Design review of a nanobody against the bacterial endoribonuclease YoeB

The target is YoeB: MWKIDFSQRVLKDAKKIKSANLDSNLKDLLDILKVNPYQPPYEKLSGNLKKYYSRRINIQHRLVYSIDEENQVIKVVSIWSHINKS

The starting nanobody, numbered sequentially rather than by an antibody scheme, is: EVQLVESGGGLVQPGGSLRLSCAASGFIFSILSMAWYRQAPGKGRELVAGIRDDGDTNYADSVKGRFTISRDNAKNTLYLQMNSLRPEDTAVYYCAALKTTVSWDTSDVAYWGQGTLVTVSS

The two are predicted to dock like this:
């Protein structure tokens, strides 16, 4: 099984996910990642985010993570979309 | 703001029992591994028991068969039932939330409680 690490920002944003009633959606995605982080569907991001993968939590928010294959670790870096940022 | 608030510590005689509780708020309790650590005077913090988000448990050898860790995800509460207590169990007990699902290393602790004192003596 894959290890999951959460960034401090993600831990702070988790309250917003819970308030939006998305915590079960997030847990389902994390359970998938623990078994196989390459199981579709997912998006591989581009540009300066090219090391990251994305999966939808809902229509607005995405789970963004990187995969450290050497250590078998999934590093979660975002769970909350900041829509309307300039 | 994240809070982990321990309770249930106190003075107990050898062979006695205590139940520790940890009330958690400010994060999604159900996705994190949780653990109890303890620190005896003059020593570092050591793992006592850990419980993963899926309920899988890990115990220090010194407490196996005597202590039981549990969690109630609906109440955002972590528990430690301590039976057959010994003087060497005397320590400050800390509730902790981990930023990883498989490691119990203290460097992977995201949040610490303030601790509750357990004293086992006659």
């Amino acid at each position: 099984m894959w290890k999951i690490d959460f960034s401090q920002r993600v831990l702070k944003d988790a309250k917003k996910i819970k308030s939006a009633n998305l915590d079960s959606n997030l847990k389902d995605l994390l359970d998938i990642l623990k078994v196989n982080p390459y199981q579709p569907p997912y998006e591989k991001l581009s540009g300066n985010l090219k090391k990251y993968y994305s999966r939808r939590i809902n229509i607005q928010h995405r789970l963004v993570y990187s995969i450290d294959e050497e250590n078998q670790v999934i590093k979660v870096v975002s769970i909350w979309s900041h829509i309307n940022k300039s | 703001e994240v809070q982990l608030v321990e309770s249930g510590g106190g003075l107990v005689q050898p062979g006695g029992s205590l139940r520790l509780s940890c009330a958690a708020s400010g994060f999604i309790f159900s996705i994190l591994s949780m653990a109890w650590y303890r620190q005896a005077p003059g020593k570092g913090r050591e793992l006592v028991a850990g419980i993963r988000d899926d309920g899988d448990t890990n115990y220090a050898d010194s407490v196996k068969g005597r202590f039981t860790i549990s969690r109630d995800n609906a109440k955002n509460t972590l528990y430690l039932q301590m039976n057959s207590l010994r003087p060497e169990d005397t320590a400050v007990y800390y509730c902790a939330a981990l930023k990883t699902t498989v490691s119990w290393d203290t460097s992977d602790v995201a949040y610490w409680g303030q601790g509750t004192l357990v004293t086992v003596s006659s």

All structures and binding effects described here are computed, and none has been tested by experiment.

The first candidate carries V102→I and S103→G in the binder's CDR3, and it is expected to be a stronger binder. Isoleucine rests against target K3 as valine does, perhaps covering more of the lysine's hydrocarbon stem, while position 103 has no stable contact before or after. Neither mutation can be credited alone. Both enter the reference, the best design so far.

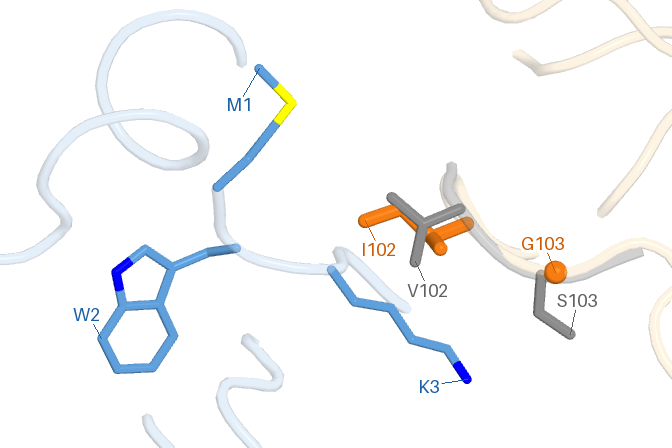
V102→I and S103→G near target M1, W2 and K3, with old side chains gray, new ones orange and target residues blue. Dashes in these pictures mark polar contacts in a single prediction; the description keeps to bonds found in a majority of the models.

Pairing L32→V in CDR1 with Y111→N in CDR3 has a strongly negative predicted effect. In the reference, binder L32 lies against target F6 and L11, and binder Y111 grazes that same leucine. The candidate cannot be placed reliably on the target, so poorer coverage of this hydrophobic patch is only an inference.

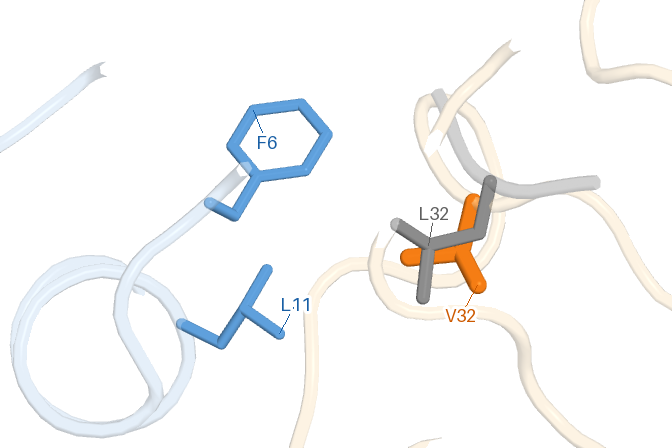
L32→V beside target F6 and L11.

With I28→Q and L32→H, both in CDR1, the modelled interface deteriorates sharply. Binder I28 normally sits against A14, I17, K18 and D23 on the target's helices. No dependable binding mode emerges, plausibly because two hydrophobic contact residues become polar at once.

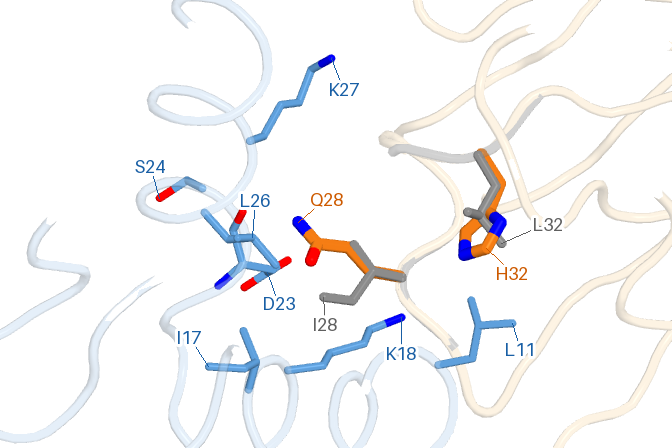
I28→Q and L32→H, overlaid on the reference pose, with target L11, I17, K18, D23 and K27.

L32→K on its own is far inferior by the score. Its placement is also uncertain, but in the reference geometry a charge would replace leucine beside target F6 and L11, which offer nothing to offset the cost of shedding its water.

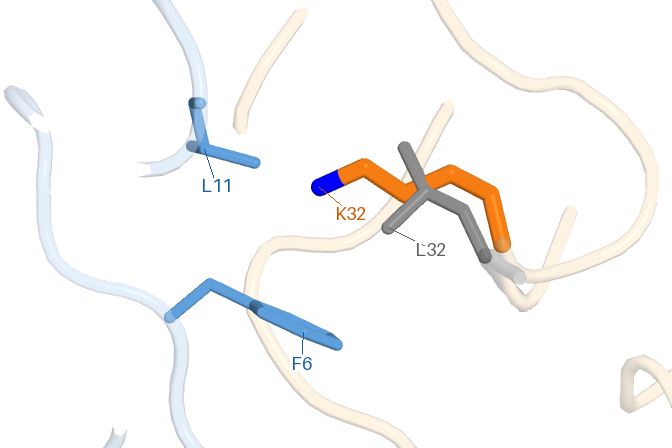
L32→K, overlaid on the reference pose, with target F6 and L11.

For K99→S in CDR3, the predicted effect is positive. Both residues form a backbone-to-backbone hydrogen bond with target F6, so the contacts do not explain the gain. A small neutral side chain may fit more easily than a long cationic one near this lysine-rich surface. S99 joins the reference.

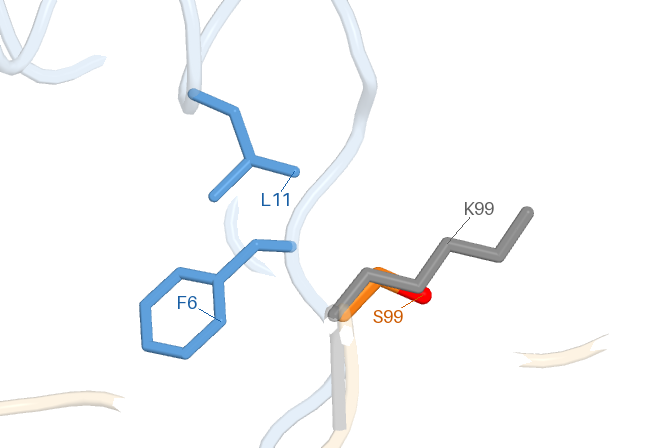
K99→S near target F6 and L11.

Trimming the same position further, S99→G, gives a candidate expected to be a weaker binder. The main-chain bond to target F6 survives. Glycine may make the loop more flexible and so more costly to hold in place.

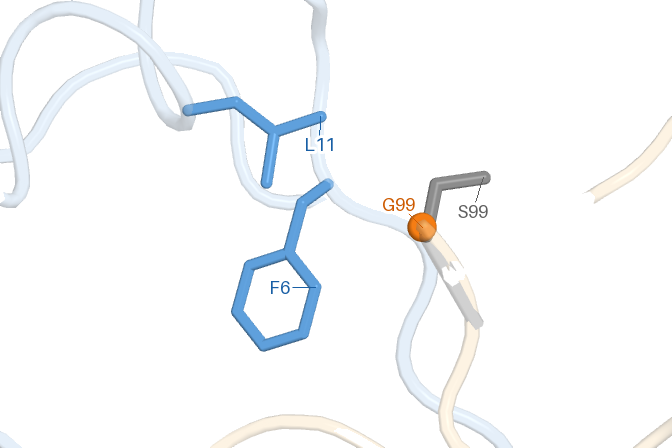
S99→G near target F6 and L11.

The combination of S30→R in CDR1 and D54→E in CDR2 is inferior by the score. Binder S30 only brushes target K27, whereas arginine lies along target S24 and K27 and forms a salt bridge with D23. Binder D54 has a marginal contact with target M1, whereas glutamate pairs with target K34 but also approaches the like-charged D31. Meanwhile binder I31 loses its contact with target F6. That loss and the repulsion may outweigh the new salt bridges.

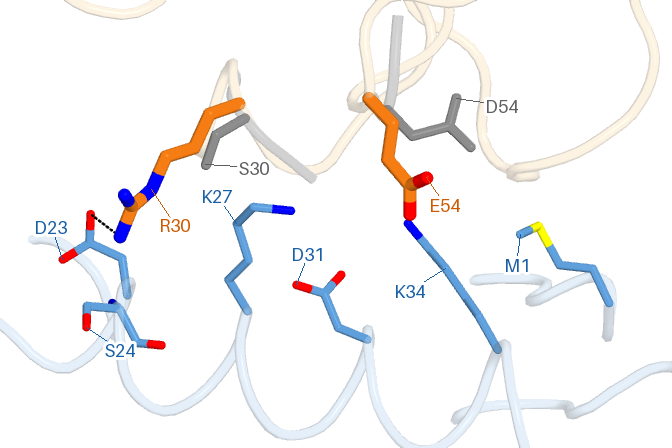
S30→R and D54→E with target M1, D23, S24, K27, D31 and K34.

I102→T in CDR3 is expected to make a much weaker binder. Threonine still touches target K3, so the partner is unchanged. Being smaller and more polar, it probably covers the lysine's nonpolar stem less well.

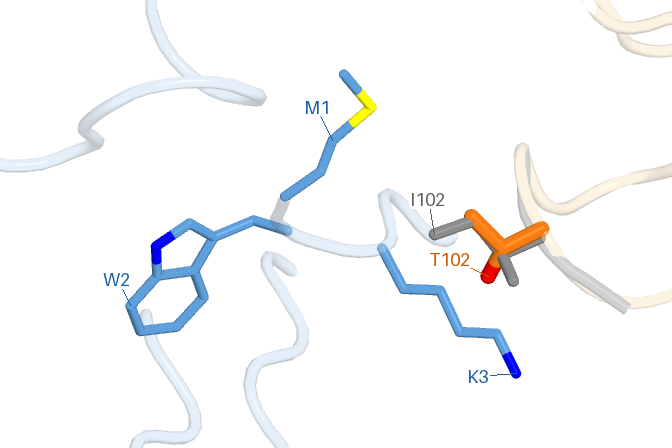
I102→T beside target M1, W2 and K3.

Restoring two starting residues, S99→K and I102→V, has a large negative predicted effect. The hydrogen bond to target F6 and the contact with target K3 persist, but binder T101 no longer nestles against target I4. The drop is larger than the earlier gain from K99→S alone, which suggests that isoleucine at 102 also matters.

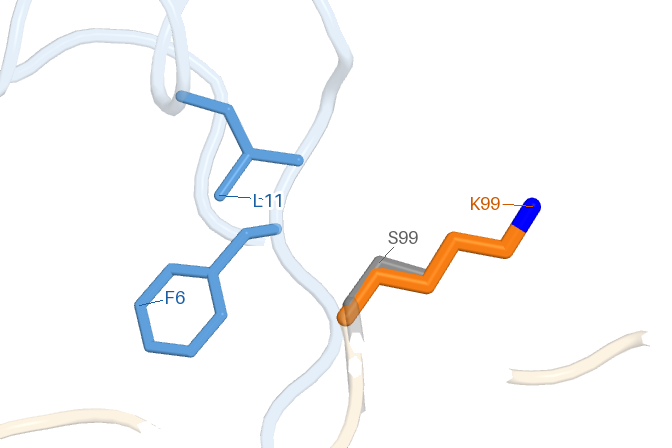
S99→K near target F6 and L11.

Under D54→L in CDR2, the modelled interface deteriorates greatly. The aspartate only skims target M1, and the candidate has no trustworthy placement, so the contacts leave this result unexplained. The aspartate might help shape its own loop.

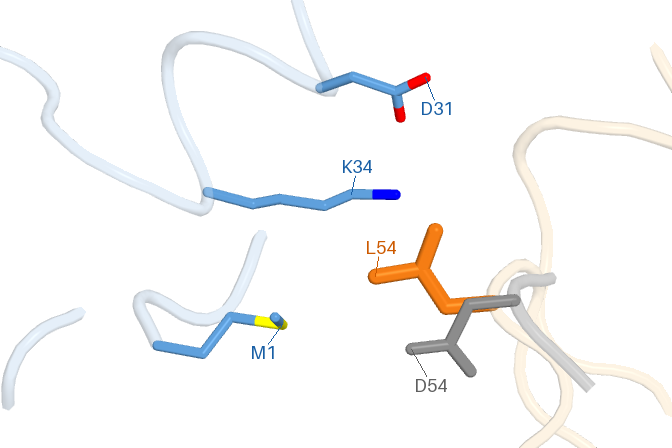
D54→L with target M1, D31 and K34.

The candidate with S99→D is far inferior by the score. Its backbone still bonds to target F6, which points to the side chain as the likely cause. A carboxylate may be poorly tolerated near the hydrophobic F6 and L11 of the target.

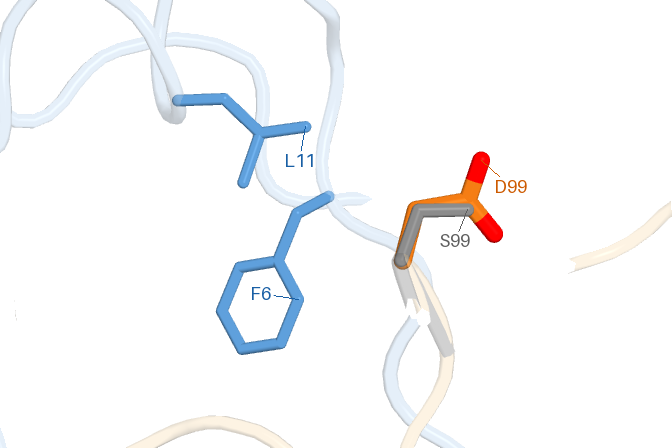
S99→D near target F6 and L11.

The predicted effect of T101→F in CDR3 is strongly negative. Binder T101 pairs its backbone with that of target I4, makes a further hydrogen bond to the same backbone and fits against the residue. With phenylalanine the complex cannot be modelled with confidence. The ring probably crowds this strand edge, and it lacks threonine's hydroxyl.

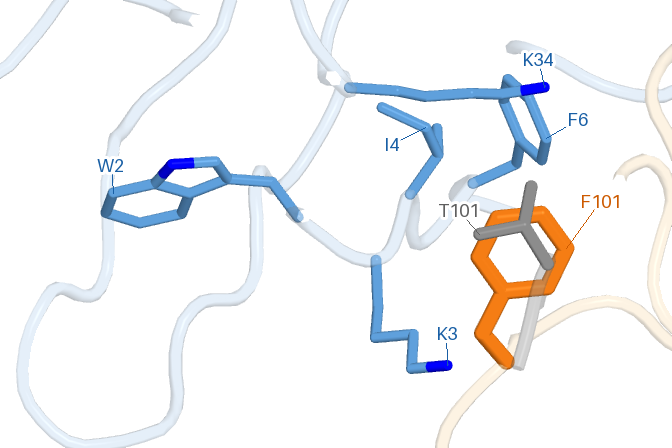
T101→F among target W2, K3, I4, F6 and K34.

With T100→V at the neighbouring position, the modelled interface improves. Threonine touches target K3 and hydrogen bonds to target D5 and the I4 backbone. Valine, similar in shape, gives up those bonds and rests against K3 and D5, while binder T101 gains a contact with target K34. Close packing may be worth more here than hydrogen bonds that compete with water. V100 is carried into the reference.

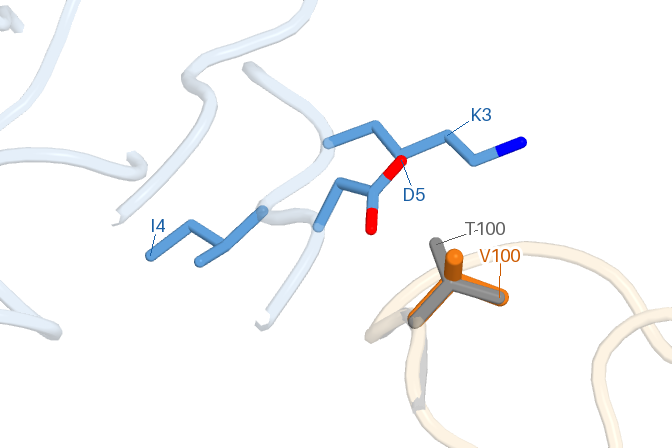
T100→V beside target K3, I4 and D5.

Back in CDR1, L32→Y is expected to give a far weaker binder. Tyrosine keeps the contacts with target F6 and L11, and binder F27 and I31 newly reach target L11 and L26, respectively. These contacts do not account for the loss, though the larger, hydroxyl-bearing ring may push the loop into a less favorable arrangement.

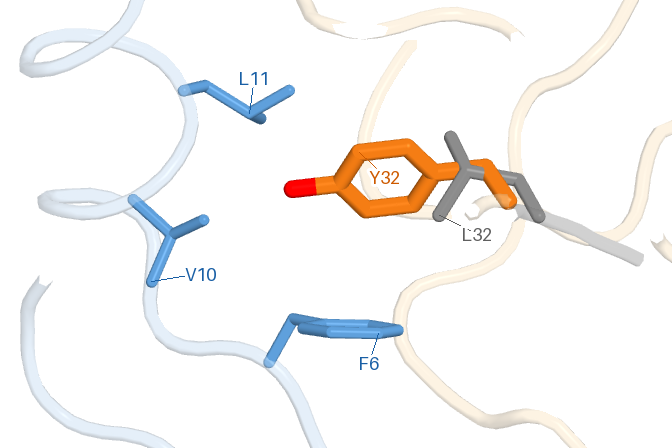
L32→Y beside target F6, V10 and L11.

Removing a side chain with T101→G makes the modelled interface deteriorate severely. The reference threonine bonds to target I4 and touches both I4 and K34, whereas the glycine candidate finds no reliable position. Together with the phenylalanine result, this suggests that the site depends on threonine's size, its hydroxyl or both.

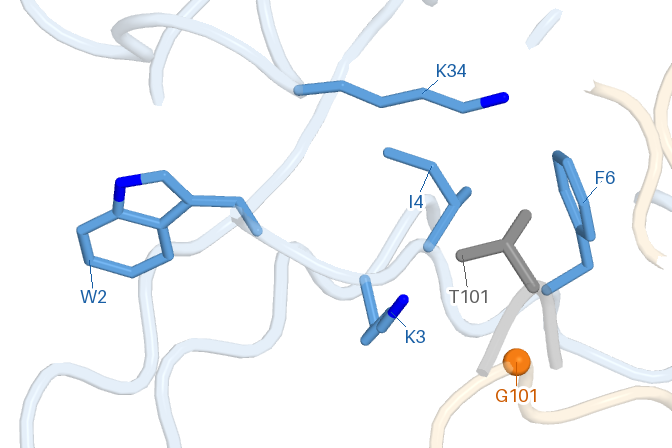
T101→G among target W2, K3, I4, F6 and K34.

S99→M has a negative predicted effect. Methionine retains the backbone bond to target F6 but gains no contact for its extra length. Like the other substitutions here, it is consistent with a preference for a small, uncharged residue less flexible than glycine.

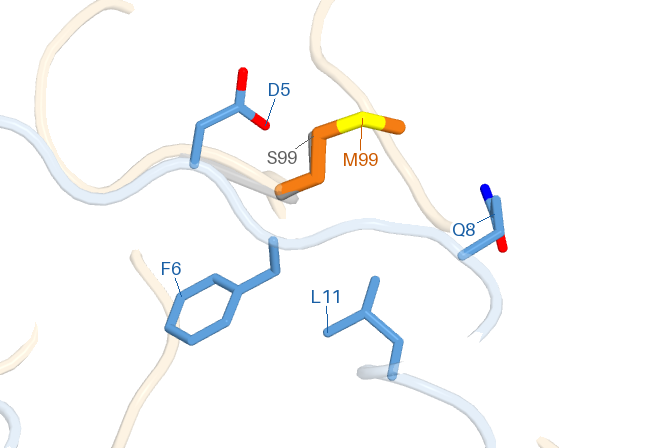
S99→M near target D5, F6, Q8 and L11.

The best design overall carries K99→S, T100→V, V102→I and S103→G. It is far superior to the start by the score, and its interface is predicted with moderate confidence. Its sequence is: EVQLVESGGGLVQPGGSLRLSCAASGFIFSILSMAWYRQAPGKGRELVAGIRDDGDTNYADSVKGRFTISRDNAKNTLYLQMNSLRPEDTAVYYCAALSVTIGWDTSDVAYWGQGTLVTVSS

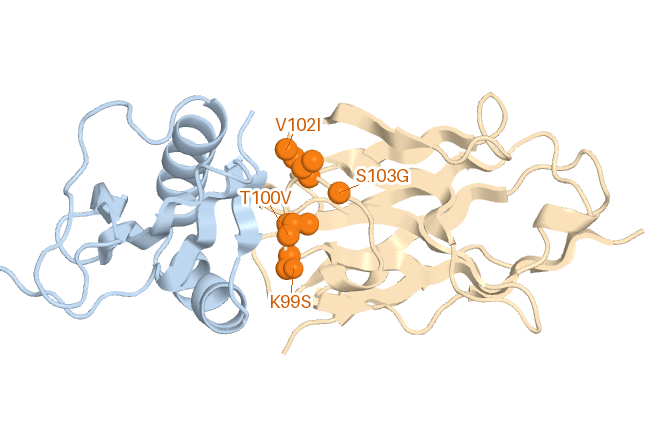
The final complex, with the target pale blue, the binder pale orange and side chains that differ from the start as orange spheres.

Against YoeB, the predictions favor a CDR3 that runs along the target's N-terminal strand, with binder positions 99 and 101 bonding backbone to backbone with target F6 and I4. The preferred side chains are a small, neutral serine at 99, a nonpolar valine at 100, threonine at 101 and a hydrophobic isoleucine at 102 against target K3. Glycine at 103 comes with these but is never tested alone.

In CDR1 the predictions favor keeping aliphatic residues, most clearly L32 against target F6 and L11. Binder I28 and I31 cover the adjoining helices, and D53 in CDR2 forms salt bridges with target K27 and K34, though their individual contributions are not isolated. The models argue against lysine or tyrosine at binder position 32, long or charged residues and glycine at 99, phenylalanine or glycine at 101, threonine at 102 and leucine in place of D54. They also caution against adding peripheral salt bridges at the expense of hydrophobic contact with target F6.